# Designing a minibinder against a DksA C4-type domain-containing protein

The target is a DksA C4-type domain-containing protein from Candidatus Lokiarchaeota archaeon, or possibly one domain of it.

Target sequence: MNKKRLIKIDNLRLRKIRKNLRELLLQVVTQKMEQIINTQNKILDNESLSYEKKMGKVKELEKKLQELKLIRRSAPLSCSTCHRVDIDLMYNPTVNSWYCEECYEFNQKSTPGWFP

Starting minibinder sequence: SDDDEIRAIYARVLFEALIFFAEIDDLDQVREYARKLARYVGFMPLSEVRAERRRVEEMELSPPVREAVTRLIDAAERRLEQ

Folding the sequences together gives this model.
Amino acid sequence: MNKKRLIKIDNLRLRKIRKNLRELLLQVVTQKMEQIINTQNKILDNESLSYEKKMGKVKELEKKLQELKLIRRSAPLSCSTCHRVDIDLMYNPTVNSWYCEECYEFNQKSTPGWFP
Amino acid sequence: SDDDEIRAIYARVLFEALIFFAEIDDLDQVREYARKLARYVGFMPLSEVRAERRRVEEMELSPPVREAVTRLIDAAERRLEQ
């Protein structure tokens, strides 16, 4: 079977299953990121902490935040152009990346050799 | 922990991508997703890894794709059974 024609069939499968998992992952990642940011703000606002202690605590939390940001923006979770996660994605085998339909069509017009 | 739960959900997403590429016989992407999964698959419940093995056993896969997927699953079960 032709790999390019399989992309549309498998996109339909991915819409059903991966949308639900992606939405769950987005929910838990977003909630955890909000917790971390709120904690960072409380640390920065705490006048009983020295600058060095504030920066040490904030930097530890920043490491966790960066991992969550990478997960949220990773393929196949998000569109490689607009980074949305709440939308169905199409696979482009030419560049090994995932796109929402709108971005795929835009890129197809802009760079047709790279978006079959 | 909360971090482990998030990593487990991420592993599930990566597994769905792995199965997608396995179904279209894209060995390069299967190997790439298996590599990504190796870090995270140990956060999945053992019962779910075993469910994915049963799913893979029912699929029609080329020998090299089956080997790559099975190797990942075997490694995951070893880690989780410790």

Every structure and binding effect described here is a computer prediction, with nothing measured at the bench.

1. What does the swap I9L do to the starting design, where binder Ile9 in helix 1 rests against target Leu24 and Leu25? Result: The modelled interface improves, and this candidate becomes the template, the best design so far and the base for new swaps. Leu9 meets the same two leucines, so the contacts alone do not explain the gain. Its branch point, farther from the backbone, may fit this surface or the helix better.

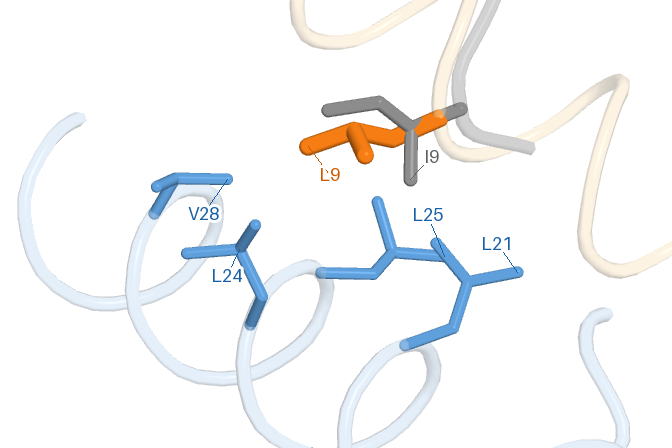
I9L beside target Leu21, Leu24, Leu25 and Val28, with the old side chain gray, the new one orange and target residues blue. In every panel, a dashed line is a polar contact in that particular model; only those that persist from model to model count as bonds in the text.

2. How does L9F/D26E fare, given that Leu9 lies on target Leu24 and Leu25 while binder loop residue Asp26 has no lasting partner? Result: The modelled interface deteriorates sharply, and the template stays. The binder cannot be placed reliably. A phenyl ring may be too bulky for the leucine patch, although the loop swap could contribute.

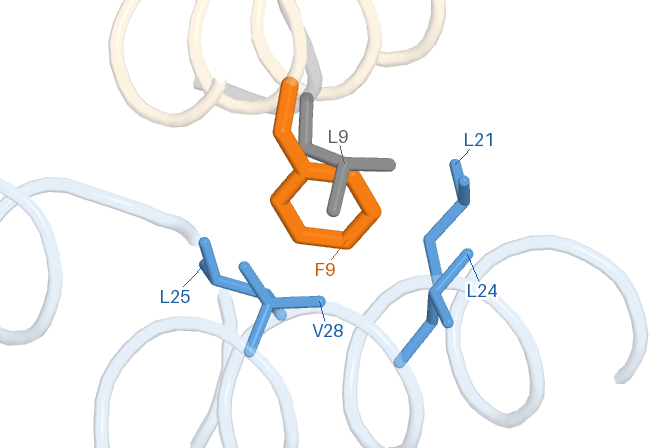
L9F with target Leu21, Leu24, Leu25 and Val28.

3. Binder Tyr10 touches target Leu25, Ile71 and Ala75 and hydrogen-bonds to Ser74, while binder Tyr40 in helix 2 hydrogen-bonds to target Glu67. What follows from Y10L/Y40W? Result: The modelled interface improves, and both swaps are kept. Leu10 sits against the same four target residues without the hydrogen bond, Trp40 covers target Leu70 and Ile71, and binder Ile6 also reaches Ile71. Nonpolar packing around Ile71 plausibly outweighs the lost hydrogen bonds, but neither swap can be credited alone.

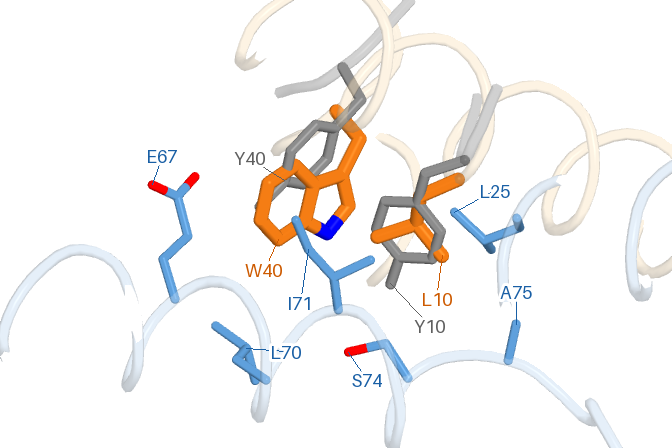
Y10L/Y40W among target Leu25, Glu67, Leu70, Ile71, Ser74 and Ala75.

4. What happens with L10V/R12I in helix 1, where Leu10 nestles among target Leu25, Ile71, Ser74 and Ala75, and Arg12 just grazes target Leu21? Result: The modelled interface deteriorates greatly, and both swaps are dropped. No dependable binding arrangement emerges. Valine may be too short to fill the space, and both new residues are beta-branched, which helices generally accommodate less well.

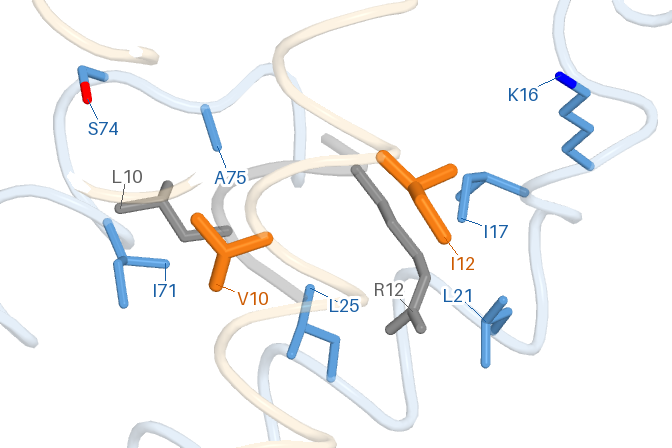
L10V/R12I with target Ile17, Leu21, Leu25, Ile71, Ser74 and Ala75.

5. Binder Arg12 skims target Leu21, and Phe21, farther along helix 1, lies against target Tyr91 and Trp98. How does R12I/F21W compare with the template? Result: There is a large deterioration in the modelled interface, so the template holds. The binder's position is uncertain. Tryptophan could crowd the aromatic pair, but this candidate shares R12I with the previous one, and that swap could underlie both losses.

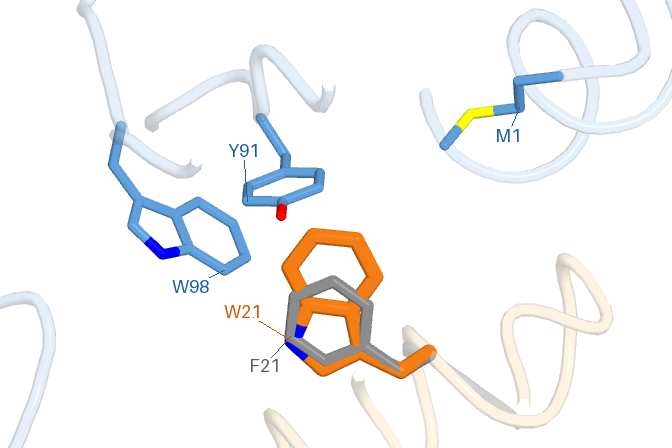
F21W laid onto the template's pose, near target Met1, Tyr91 and Trp98.

6. What comes of D3F/E16D in helix 1, where Asp3 brushes target Lys32 and Lys64 and Glu16 leans on target Ile17? Result: The modelled interface is essentially unchanged in quality, and the template stays. Phe3 contacts target Lys32, Lys64, Glu67 and Leu68, while Asp16 forms a salt bridge with target Arg18. The swaps may offset each other or both matter little; new contacts need not make a better design.

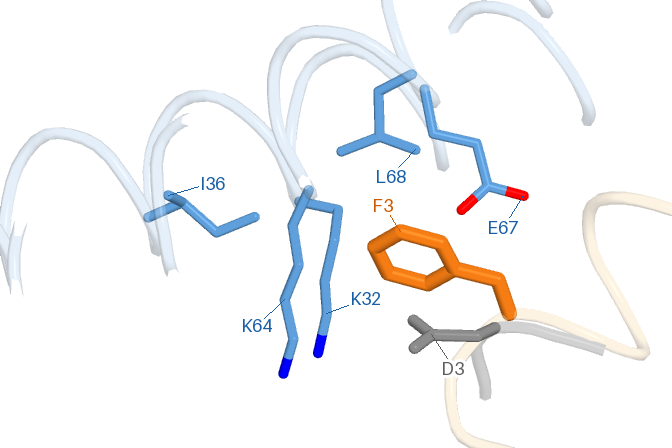
D3F with target Lys32, Ile36, Lys64, Glu67 and Leu68.

7. Binder Arg7 in helix 1 makes a salt bridge with target Glu67. What is the effect of R7F? Result: The modelled interface deteriorates severely, and Arg7 is retained. The prediction yields no trustworthy placement. As this is the only swap, the position clearly matters, probably because a neutral ring cannot pair with the glutamate's negative charge.

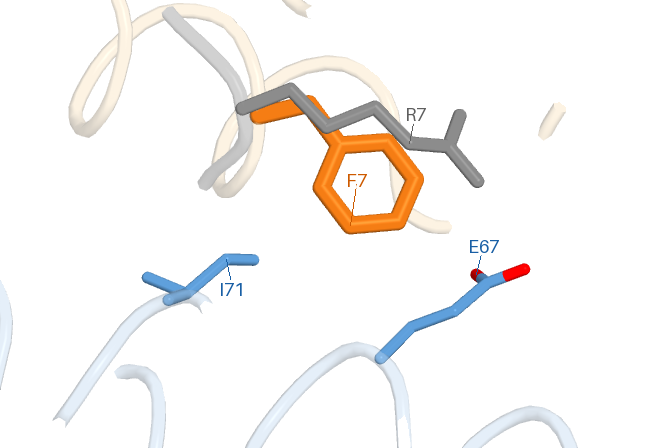
R7F beside target Glu67 and Ile71.

8. What about R7E/R55G, which changes that same partner of target Glu67 along with Arg55, a helix 3 residue without a stable target contact? Result: Again the modelled interface deteriorates steeply, and neither swap is kept. The binding geometry is unresolved. Glu7 would be expected to repel target Glu67, consistent with a need for positive charge here, though glycine may also loosen helix 3.

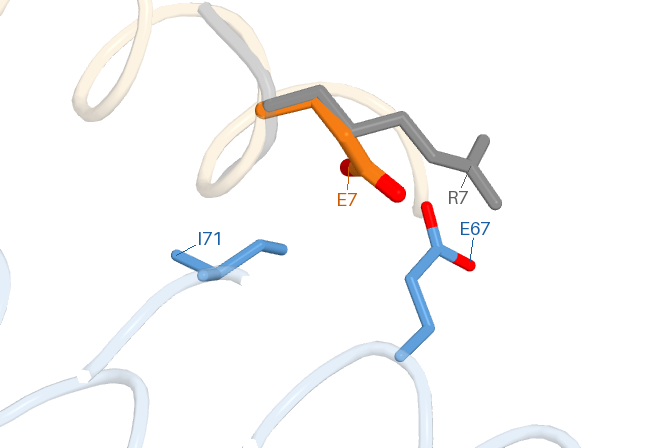
R7E laid onto the template's pose, with target Glu67 and Ile71.

9. Neither Ala17 in binder helix 1 nor Glu60 in a binder loop engages the target consistently. What does A17V/E60D do? Result: The modelled interface improves, giving a new template. Val17 reaches target Pro76, binder Lys36 gains a hydrogen bond to the backbone of target Ser74, and Asp60 remains without a partner. Valine filling a small nonpolar gap is the likelier explanation, but the swaps are not tested separately.

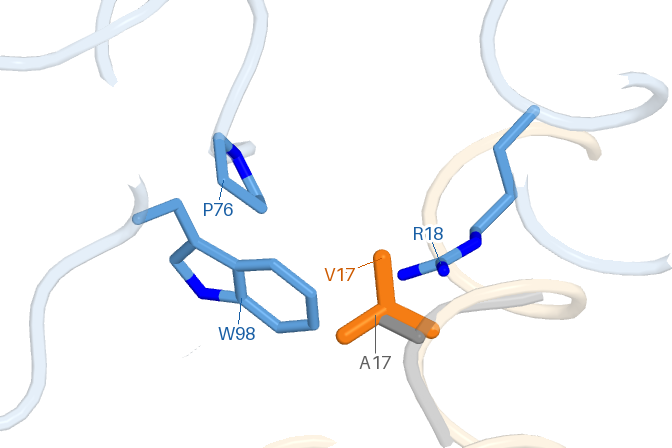
A17V with target Arg18, Pro76 and Trp98.

10. How does F21Y fare, adding a hydroxyl to the binder ring that meets target Tyr91 and Trp98? Result: The modelled interface deteriorates sharply, so Phe21 stays. The binder shifts, and Tyr21 only brushes target Asn96. Binder Leu14 loses target Ala75, and binder Lys36 loses its bond to target Ser74. The aromatic site seems to lack either room or a suitable partner for the hydroxyl.

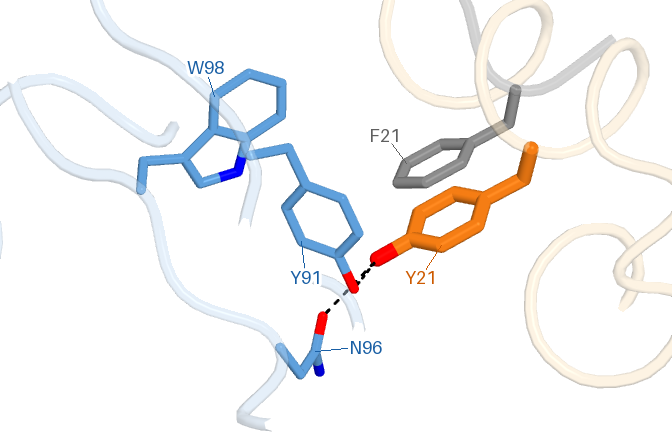
F21Y with target Tyr91, Asn96 and Trp98.

11. With binder Phe21 on target Tyr91 and Trp98, and binder Trp40 on target Leu70 and Ile71, what does F21K/W40F bring? Result: The template is kept, because the modelled interface deteriorates heavily. No credible complex is predicted. Lysine would put a charge where a nonpolar ring sat, and phenylalanine offers less surface than tryptophan; either could be responsible.

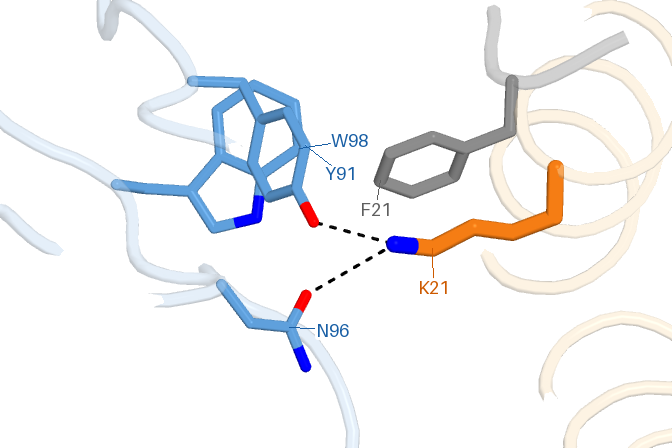
F21K beside target Tyr91, Asn96 and Trp98.

12. What is the effect of D26G, at a binder loop position with no regular target contact? Result: The modelled interface holds about level, and the swap is not adopted. Gly26 finds no steady partner either, suggesting that the aspartate side chain contributes little in this template.

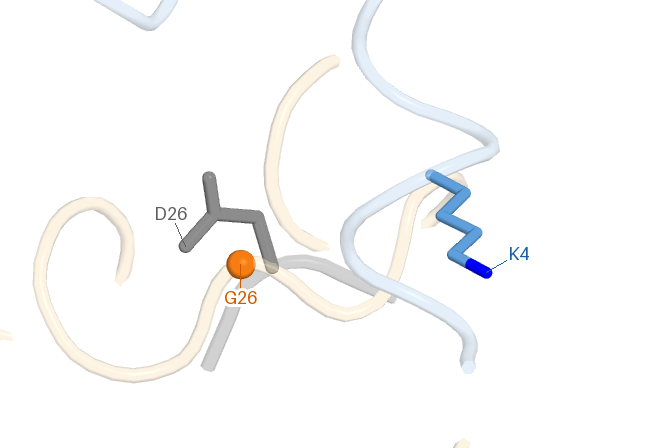
D26G with target Lys4.

13. Binder Ile6 in helix 1 sits among target Val28, Lys32, Leu68 and Ile71. How does I6L turn out? Result: The modelled interface deteriorates, and Ile6 remains. Leu6 adds target Leu25 and Val29 but gives up Leu68. Elsewhere, binder Asp3 gains a salt bridge to target Lys32, and binder Leu9 reaches target Leu21. Isoleucine's shape may span this site better, so the exchange that helps at position 9 does not transfer here.

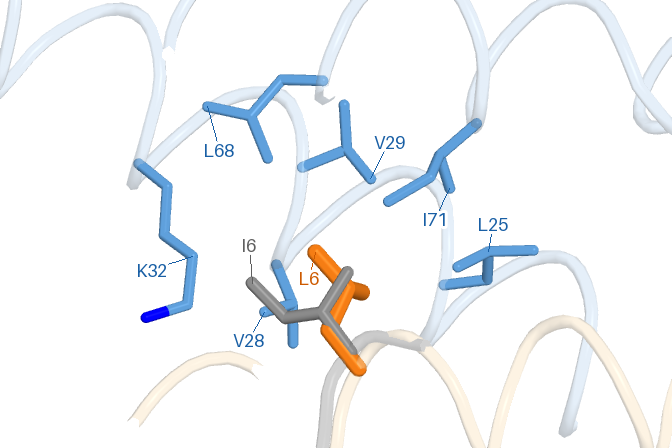
I6L among target Leu25, Val28, Val29, Lys32, Leu68 and Ile71.

14. What happens when F20V replaces the helix 1 ring that contacts target Leu14, Arg18, Tyr91 and Trp98? Result: The modelled interface improves, and Val20 joins the template. It rests on target Arg15 and Trp98. Binder Val17 now also reaches target Ile17 and Trp98, and binder Glu16 trades packing against target Arg18 for a hydrogen bond to its backbone. A compact nonpolar residue apparently lets its neighbours settle more closely.

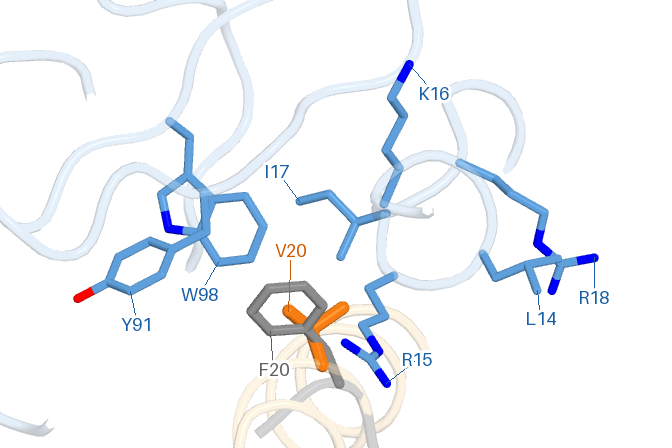
F20V with target Leu14, Arg15, Ile17, Arg18, Tyr91 and Trp98.

15. Binder Val20 touches target Arg15 and Trp98, and loop residue Asp26 now grazes target Tyr91. Where does V20Q/D26Y lead? Result: The modelled interface deteriorates greatly, and the candidate is set aside. Gln20 hydrogen-bonds to the backbone of target Lys16, while Tyr26 only skims target Tyr91 and Pro93. Binder Val13 loses target Arg22, and binder Ile24 and Gln29 both lose target Tyr91. A polar residue at position 20 may disturb the local packing, as might the bulkier loop.

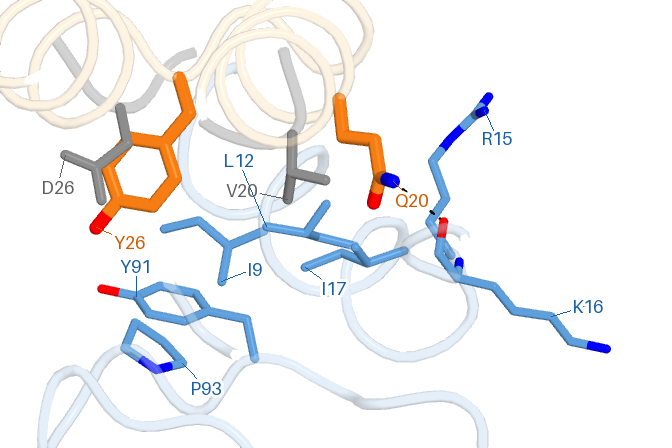
V20Q/D26Y with target Arg15, Lys16, Ile17, Tyr91 and Pro93.

16. What does V17G/K36G do, when Val17 contacts target Ile17, Pro76 and Trp98, and Lys36 in helix 2 bonds to the backbone of target Ser74? Result: A large deterioration of the modelled interface leaves the template in place. Gly17 scarcely reaches target Ile17 and Trp98, and Gly36 holds nothing. Binder Leu10 gains target Ala75 as binder Leu14 loses it, and binder Asp2 and Gln29 lose their links to target Lys32 and Tyr91, respectively. Missing side chains and more flexible helices could both contribute.

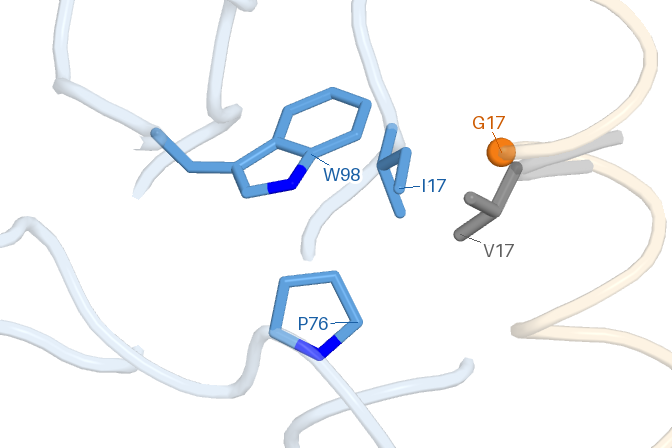
V17G with target Ile17, Pro76 and Trp98.

17. Binder Arg12 lies along target Leu21, and binder Lys36 bonds to the target Ser74 backbone. How does R12Q/K36R fare? Result: The modelled interface deteriorates, and neither swap is carried forward. Arg36 keeps the backbone bond and binder Glu16 gains packing against target Arg18, but Gln12 makes only glancing contact with Leu21. Arginine's longer chain at position 12 may cover that leucine better, though a cost from K36R cannot be excluded.

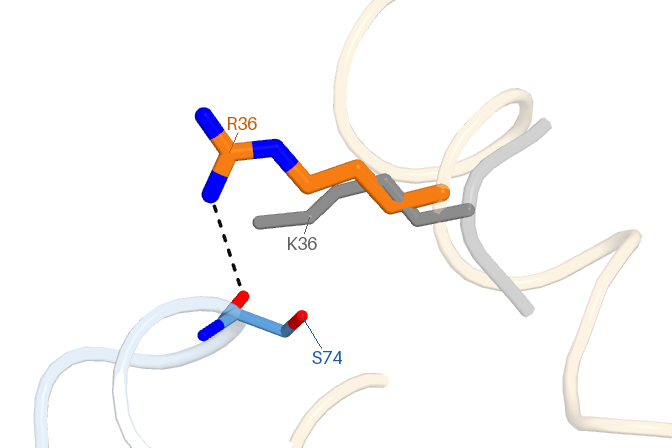
K36R beside target Ser74.

18. What follows from L9A, at the binder position that meets target Leu24 and Leu25? Result: The modelled interface deteriorates severely, so Leu9 is kept. Ala9 hardly reaches target Leu21 and Leu25. Binder Val13 picks up target Ala75, but binder Lys36 loses its bond to target Ser74. A methyl group is probably too small to cover the leucine patch.

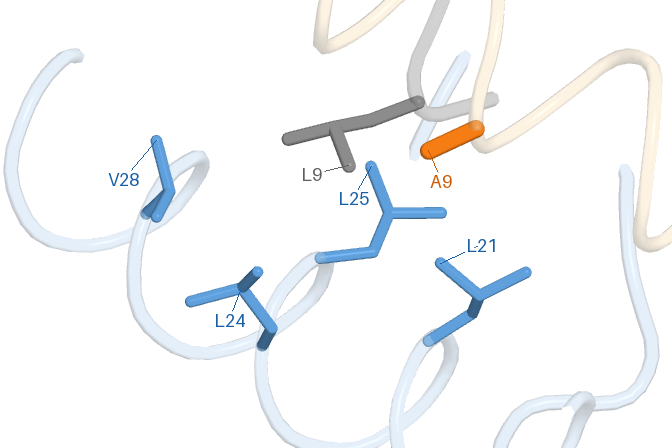
L9A with target Leu21, Leu24, Leu25 and Val28.

19. How does L9D/E23V turn out, with Leu9 on target Leu24 and Leu25 and Glu23, late in helix 1, against target Arg15? Result: The modelled interface deteriorates steeply, and the template stands. The binder adopts a different pose: Asp9 forms a salt bridge with target Arg18 but lies near the like-charged target Asp88, and Val23 meets target Lys64, Glu67 and Leu68. The cost of burying a charge among leucines plausibly drives the move, although E23V may play a part.

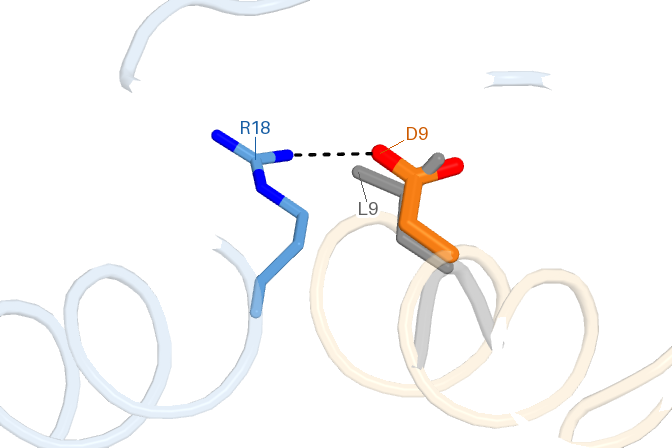
L9D with target Arg18, the old binder laid onto the new pose.

The best design overall is candidate 14, carrying I9L/Y10L/A17V/F20V/Y40W/E60D. Its modelled interface is far better than the starting one and is predicted with confidence.

Final sequence: SDDDEIRALLARVLFEVLIVFAEIDDLDQVREYARKLARWVGFMPLSEVRAERRRVEEMDLSPPVREAVTRLIDAAERRLEQ

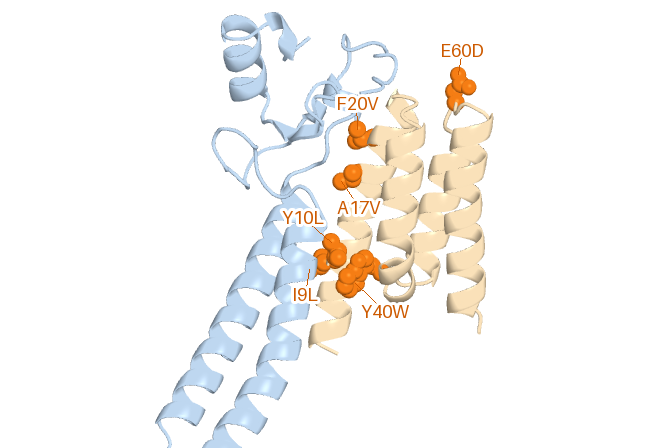
The whole final complex, with the target pale blue, the binder pale orange and side chains that differ from the start as orange spheres.

The predictions favor a binder whose first helix lays closely fitted nonpolar side chains along the target. Ile6 suits target Val28, Leu68 and Ile71; Leu9 suits target Leu24 and Leu25; and Leu10 works with Trp40 of helix 2 around target Ile71. Farther along, they favor compact valines at positions 17 and 20 near target Trp98, and phenylalanine at position 21 against target Tyr91 and Trp98.

Around this core, the favored design keeps Arg7 paired with target Glu67, Arg12 along target Leu21, and Lys36 bonded to the target Ser74 backbone, though only Arg7 is tested alone. It also has salt bridges from binder Asp2 and Glu16 to target Lys32 and Arg18, respectively, and hydrogen bonds from binder Gln29 to target Tyr91 and Asn96.

In single swaps, the predictions disfavor leucine at binder position 6, phenylalanine at 7, alanine at 9 and tyrosine at 21. Paired swaps argue less firmly against charged or polar residues on the nonpolar patches and against glycine in the contacting helices. Throughout, they favor matching each site's size, shape and charge over simply adding bulk or contacts.